Reading the interface of a minibinder against an RsbRD N-terminal domain

The binder covers a mostly helical surface where leucines, a phenylalanine and a tryptophan lie among arginines, glutamates and small polar residues. This surface belongs to a bacterial target, the RsbT co-antagonist protein RsbRD N-terminal domain-containing protein. All structures and binding effects here are computed, not measured.

Target sequence: MDTTTASRLADQLSQMHKPLCKHVSARLLQAYPELTQALRIEENYSPADRLAQVAVERLNELVRTVLLFELPSIADNELSWAAGVLPRSGVTYQHQSTMVRWFFEEARRLNLTPAELELTYELERHFLDAVDQAYHKSHLN

Starting binder, with 66 residues and two helices: SKEIDELYLKLYDEAHDYIMPLAAKLYDALKKAGASPETIEKAAKALLEKKKAIYKTVDDIFAALR

Predicted complex (target, then binder):
């Protein structure tokens, strides 16, 4: 992982996190309205803003943490733990994998250099593999 | 049971609300201090081990409730 490219991408995700995460959250809520109940999101003023706060903002921070520390195994640990907890509340493999795909799809809409763009594909592959391994391990029960 | 699953989700949420802000603050503090790449790497590995320990504690609590 190139340190300069990783740092610049992390800065962009930080600077743009609110609109990025809100767009992903709104799309998730439209496709999977059951997430509000599964994650105990109260329907107050903005369910999409609440879904962003409890799910998509956490993914954004995890991706930024991986980039800043250049340690992808942080994602493996986090996603493995999530797969042991979240299905009990109704958050499925499909929810998690779709959130990852739509997060990186939205991130690639930022004004990225070719190196940053390539890094988003590498990260997406890593995160999707981690989600798949995490849910495969949970299903070996 | 539904009650146990709800408790687990609550513990999961509280652990994340505790842990995730610490990572960003640690990085910012290290950058402000002018920490070397070696020091940042060591801090990242320590953070990962701390996260594993916290998550194991939550899992152990949940197992004891079942």
């Amino acid at each position: 992982m190139d340190t300069t490219t990783a740092s610049r991408l992390a800065d962009q995700l930080s600077q743009m996190h609110k609109p990025l995460c809100k767009h992903v959250s709104a799309r998730l809520l439209q496709a999977y309205p059951e997430l509000t109940q599964a994650l105990r999101i109260e329907e107050n003023y903005s369910p999409a803003d609440r879904l962003a706060q409890v799910a998509v903002e956490r993914l954004n921070e995890l991706v930024r943490t991986v980039l800043l520390f250049e340690l992808p195994s942080i994602a493996d640990n986090e996603l493995s733990w999530a797969a042991g907890v979240l299905p009990r509340s109704g958050v499925t493999y499909q929810h998690q994998s779709t959130m990852v795909r739509w997060f990186f799809e939205e991130a690639r809409r930022l004004n990225l250099t070719p190196a940053e763009l390539e890094l988003t594909y590498e990260l997406e592959r890593h995160f999707l593999d981690a989600v798949d391994q995490a849910y495969h391990k949970s299903h070996l029960n | 049971s539904k009650e146990i699953d709800e408790l687990y989700l609550k513990l999961y949420d509280e652990a994340h609300d505790y842990i995730m802000p610490l990572a960003a603050k640690l990085y910012d503090a290290l950058k402000k201090a002018g920490a070397s790449p070696e020091t940042i790497e060591k801090a990242a590995k320590a953070l990962l081990e701390k996260k594993k320990a916290i998550y194991k504690t939550v899992d152990d609590i949940f197992a004891a409730l079942r």

Each trial mutates the parent sequence, meaning the best binder so far. Mutations are always in the binder, and target residues are labelled as such.

Trial 1. What does A15Q+Y27I+Y55L do? In the first helix, A15 touches target W81, and Y27 rests on target L68 and F69. In the second, Y55 lies against target N77 and W81 and hydrogen-bonds to target E78.

Result: The combination is predicted to be very damaging. The binder cannot be placed reliably, so contacts offer no explanation, and no single mutation can be blamed.

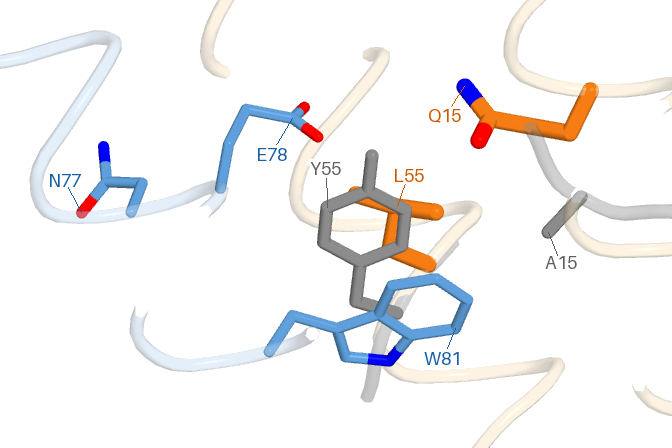
Y55L and A15Q near target N77, E78 and W81, with old side chains gray, new ones orange and target residues blue. Dashes in these pictures mark polar contacts in a single prediction; the description keeps to bonds found in a majority of the models.

Trial 2. What about Y55R alone, replacing the ring beside target N77, E78 and W81?

Result: This variant is predicted to bind much more tightly and becomes the parent sequence. The arginine hydrogen-bonds to target S80 and to both the backbone and side chain of target N77, while still touching target W81. A flexible chain with several hydrogen-bond donors probably suits this polar spot better than a ring.

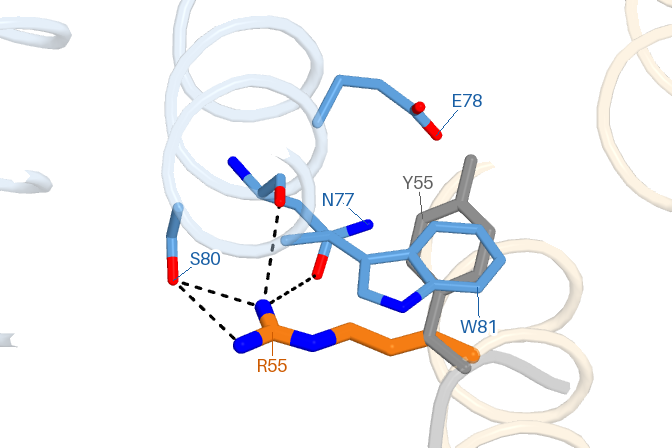
Y55R with target N77, E78, S80 and W81.

Trial 3. How does R55Q fare, putting a shorter, neutral side chain by target N77, S80 and W81?

Result: Weaker binding is predicted. Glutamine keeps a hydrogen bond to target N77 and contact with target W81, but loses the bonds to the target's backbone and S80, which likely explains the cost.

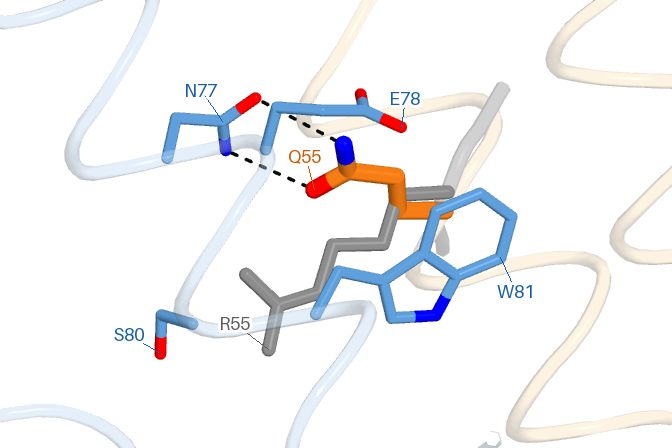
R55Q with target N77, E78, S80 and W81.

Trial 4. What follows from D13F, where the first helix forms salt bridges with target R50 and R58?

Result: It is predicted to be strongly damaging. Phenylalanine lies against target L39 and R58, but the salt bridges disappear, as does the hydrogen bond from binder H16 to target E78. In this parent sequence, the new packing apparently cannot repay those losses.

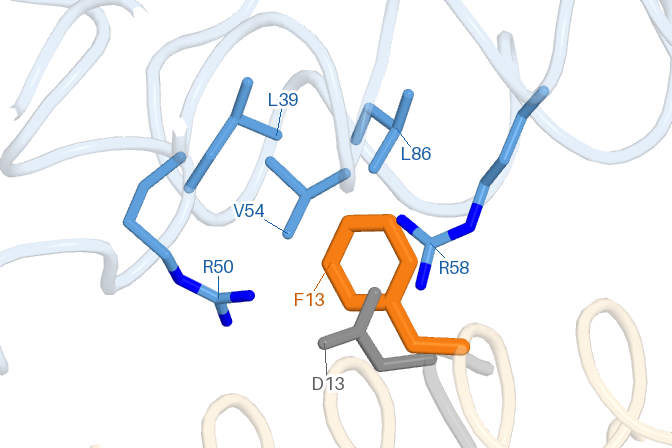
D13F among target L39, R50, V54 and R58.

Trial 5. What does A44L do in the second helix, where alanine touches target F69 and L71?

Result: The binder is predicted to bind far more weakly, and no dependable arrangement of the complex emerges. Leucine may simply be too large for this close approach.

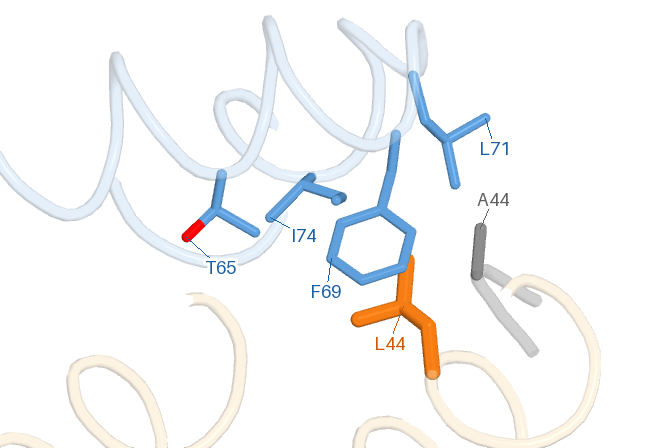
A44L near target T65, F69, L71 and I74.

Trial 6. How does Y27K+R55Y+F62I compare? Y27 covers target L68 and F69, R55 bonds to target N77 and S80, and F62 leans on target R88.

Result: The set is predicted to be highly damaging. The binder docks differently, with Y55 now beside target R58 and E61, and I62 making no consistent contact. Undoing the favorable arginine plausibly contributes, though the effects are not separated.

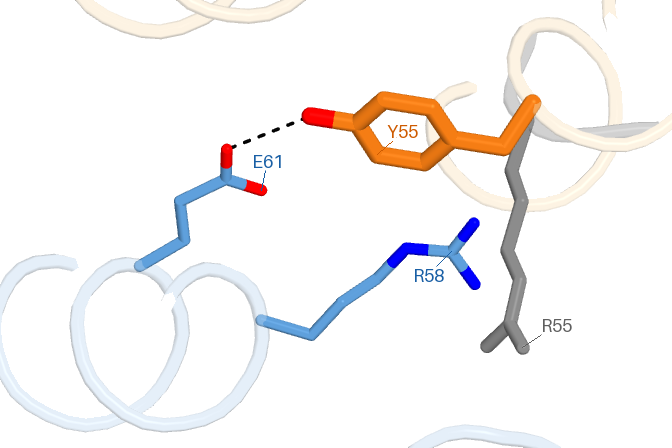
R55Y near target R58 and E61, with the old binder overlaid on the new pose.

Trial 7. What happens with D13F+A24F+R66E? D13 pairs with target R50 and R58, A24 in the first helix only grazes target E61 and R64, and the terminal R66 sits near the similarly charged target R88.

Result: Together these are predicted to be advantageous, and all three enter the parent sequence. F13 contacts target L39, V54 and R58, F24 spreads over target E61, R64 and L68, and E66 forms a salt bridge with target R88. Since D13F alone is unfavorable, the gain probably comes from filling space at 24, turning repulsion into attraction at 66, or both.

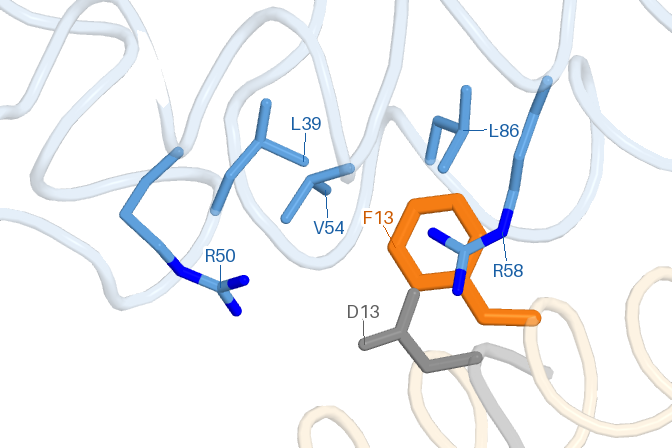
D13F with target L39, R50, V54, R58 and L86.

Trial 8. What is the effect of Y8R+F13L+K45E? Y8 rests on target V85 and R88, F13 on target L39, V54 and R58, and K45 scarcely reaches target L71.

Result: The mutations are predicted to be tolerated, with no clear gain, and are not kept. R8 touches target R88 despite their like charges, L13 retains only target R58, and E45 stays peripheral. Binder R55 and D59 also lose hydrogen bonds to the side chains of target N77 and W81. The contacts do not explain why this costs so little.

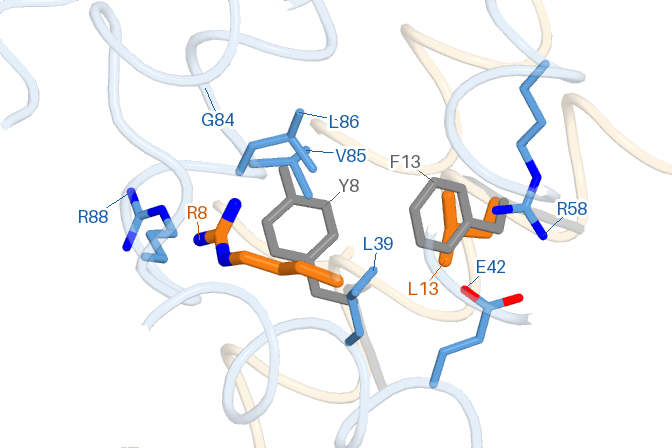
Y8R and F13L near target L39, R58, V85 and R88.

Trial 9. What does L48N+D59V do to the second helix? L48 nestles against target L71, S73, I74 and N77, while D59 hydrogen-bonds to target W81.

Result: This binder is predicted to bind more weakly. N48 keeps only target I74, and V59 hardly meets target W81. Losing leucine's nonpolar packing is a plausible cause, but neither mutation is tested alone.

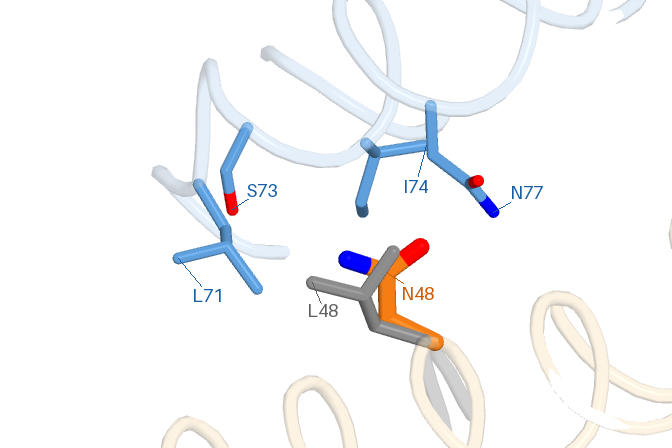
L48N with target L71, S73, I74 and N77.

Trial 10. And K51F+V58L+D59V? K51 forms a salt bridge with target E78, while binder V58 and D59 both engage target W81.

Result: The prediction is that they are damaging. F51 lies against target I74 and E78, L58 has no lasting contact, and V59 touches target W81. Leaving the target's glutamate without its lysine partner may be part of the cost.

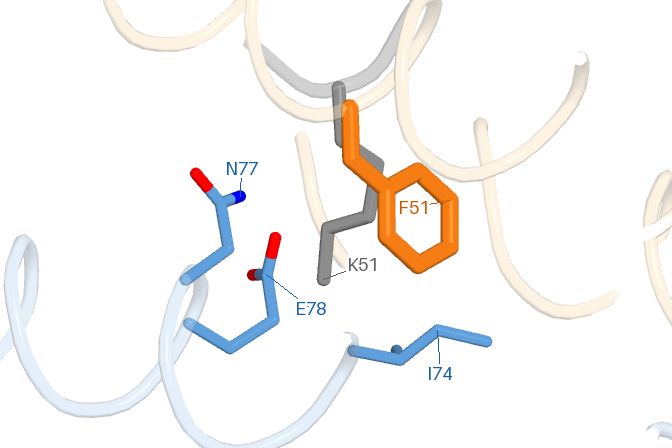
K51F with target I74, N77 and E78.

Trial 11. What comes of H16F+R55Q? H16, in the first helix, touches target R58 and hydrogen-bonds to target E61, and R55 bonds to target N77 and S80.

Result: Tighter binding is predicted, and both mutations join the parent sequence. F16 fits among target R58, E61, L62 and E78, while Q55 bonds to target N77 and touches target W81. Because R55Q alone is unfavorable in an earlier parent sequence, the broader packing of F16 is the likelier source of the gain.

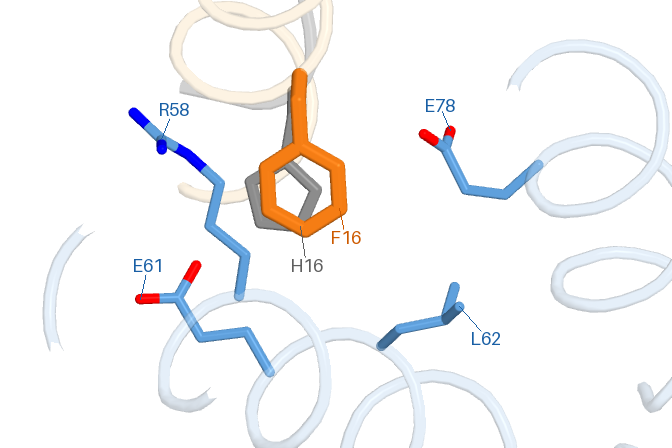
H16F with target R58, E61, L62 and E78.

Trial 12. What does F13L do by itself, replacing the ring against target L39, V54 and R58?

Result: It is predicted to be tolerated, and the parent sequence stays. Leucine reaches only target R58, suggesting that the ring's other contacts add little.

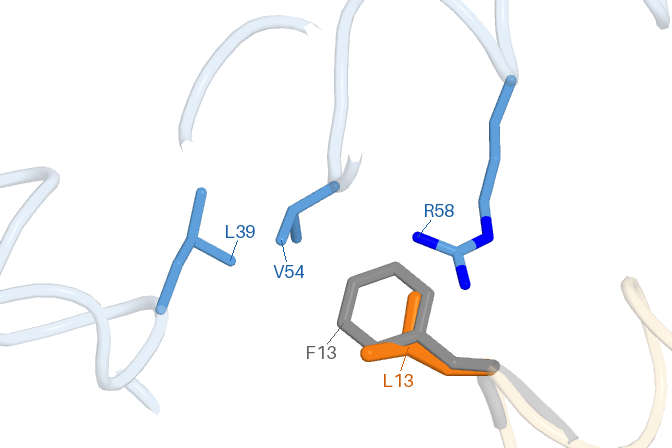
F13L with target L39, V54 and R58.

Trial 13. How does Y12Q fare? This first-helix tyrosine lies across target W81, A82, V85 and L86 and hydrogen-bonds to target E78.

Result: The mutation is predicted to be damaging. Glutamine bonds to the backbone of target W81 and still touches target V85, but loses target A82, L86 and E78. It probably covers this hydrophobic patch too poorly.

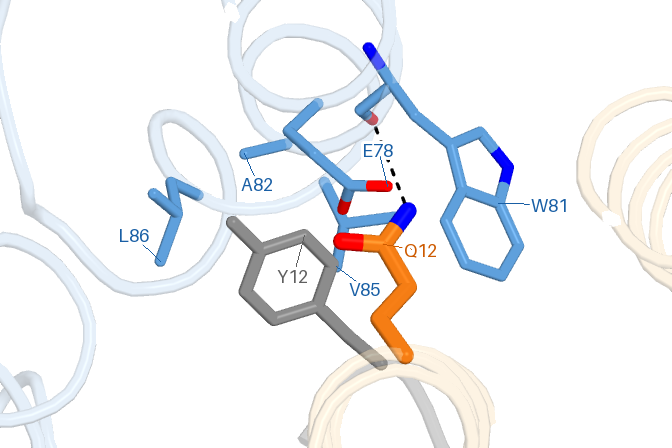
Y12Q with target E78, W81, A82, V85 and L86.

Trial 14. What about Y12F, which removes only the hydroxyl that bonds to target E78?

Result: Predicted binding is about unchanged, and tyrosine is retained. Phenylalanine preserves the packing against target W81, A82, V85 and L86, so the ring seems to matter more than the hydrogen bond.

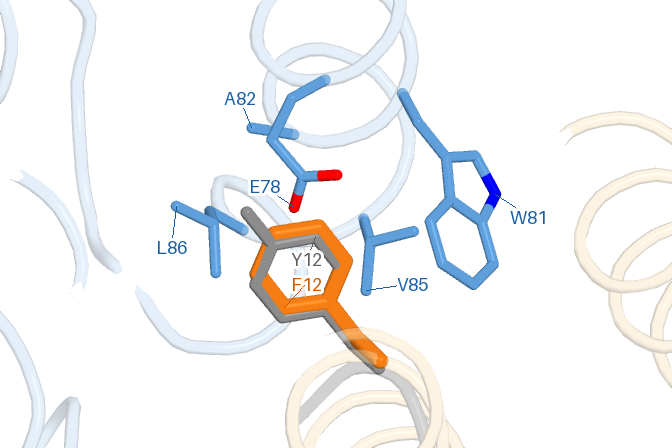
Y12F with target E78, W81, A82, V85 and L86.

Trial 15. What does F13W+D17W do? F13 contacts target L39, V54 and R58, and D17, a helical turn along the binder, forms a salt bridge with that arginine.

Result: Much weaker binding is predicted. W13 touches target L39 and R58, and W17 touches target R58 and E61, but the salt bridge is gone. Binder M20 and F24 also lose contacts, so both the lost charge and the added bulk may be responsible.

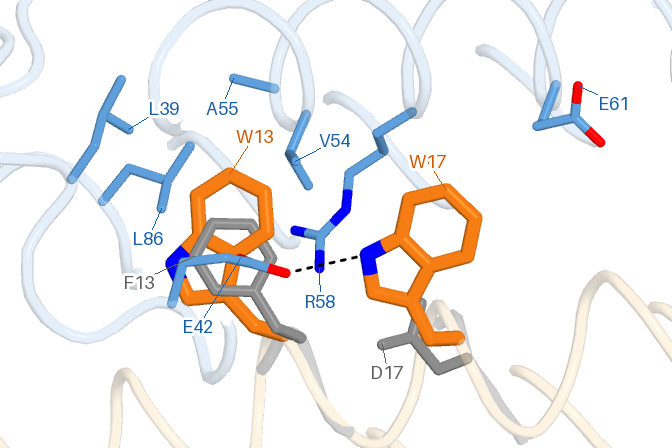
F13W and D17W near target L39, V54, R58 and E61.

Trial 16. What happens with Y27M+I40Y+D59L? Y27 covers target L68 and F69, I40 also meets target F69, and D59 bonds to and rests on target W81.

Result: The trio is predicted to be severely damaging. M27 keeps the same partners, but Y40 finds no stable contact and L59 only brushes target W81. A looser hold on both target aromatics could explain this, though the blame cannot be divided.

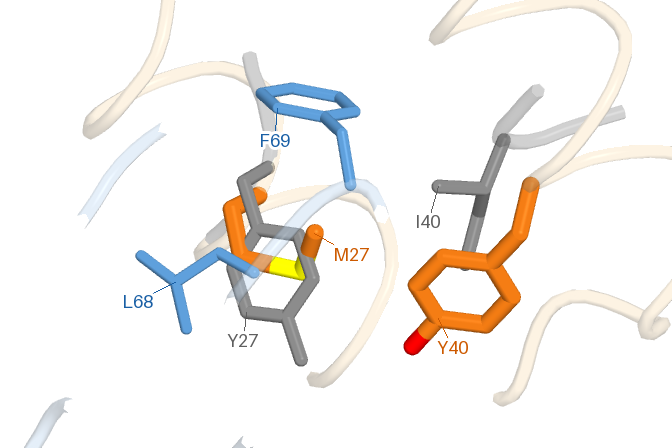
Y27M and I40Y with target L68 and F69.

Trial 17. How does Q55W compare, where glutamine bonds to target N77 and touches target W81?

Result: This variant is predicted to bind far more weakly. Tryptophan still meets target W81 but loses the hydrogen bond. As the tyrosine, arginine and glutamine comparisons suggest, this position seems to reward polar bonding around target N77 over aromatic bulk.

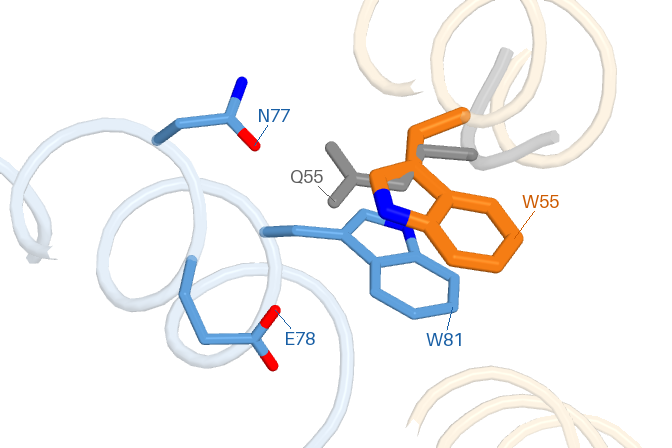
Q55W with target N77, E78 and W81.

Trial 18. What does Y12F+F13L do? Y12 spans the patch around target W81 and bonds to target E78, while F13 meets target L39, V54 and R58.

Result: The pair is predicted to be tolerated, leaving the parent sequence in place. F12 keeps the hydrophobic patch covered and L13 touches only target R58. As in the single mutations, the lost contacts appear dispensable.

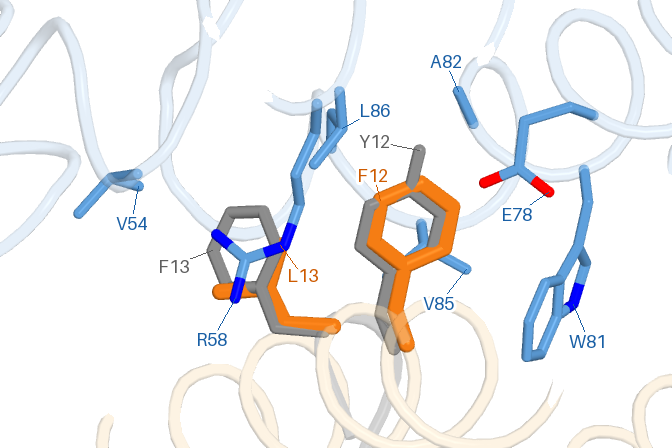
Y12F and F13L near target V54, R58, E78, W81 and V85.

The best design overall comes from trial 11. It carries D13F+H16F+A24F+Y55Q+R66E and is predicted to bind much more tightly than the start, with a confidently modelled interface.

Final sequence: SKEIDELYLKLYFEAFDYIMPLAFKLYDALKKAGASPETIEKAAKALLEKKKAIQKTVDDIFAALE

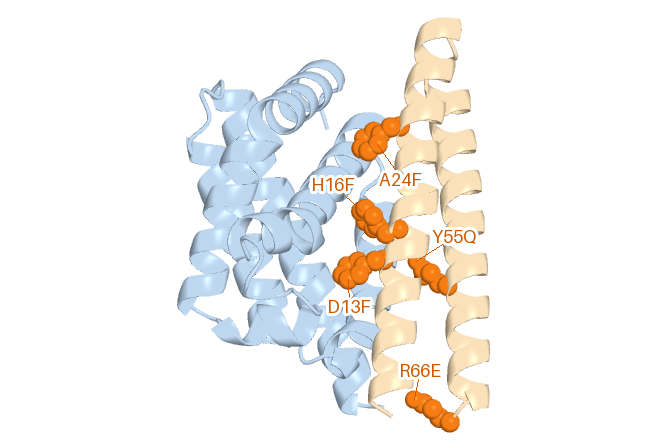
The whole final complex, with the target pale blue, the binder pale orange and side chains that differ from the start as orange spheres.

Against this target, the predictions favor a first helix that presents aromatic rings: tyrosine or phenylalanine at binder position 12 for the patch around target W81 and V85, and probably phenylalanines at 16 and 24 for the stretch from target R58 to L68. Binder position 13 accepts phenylalanine or leucine in the later designs, although replacing its aspartate with phenylalanine alone is costly. In the second helix, they favor a small residue at 44 and a flexible hydrogen-bond donor at 55, where arginine beats glutamine in the direct comparison.

Combined mutations give less certain support for acidic residues at binder positions 17 and 66 facing target arginines, lysine at 51 facing target E78, and keeping binder Y27, I40, L48 and D59. The predictions disfavor leucine at 44, aromatic rings at 55, glutamine at 12, and paired tryptophans at 13 and 17.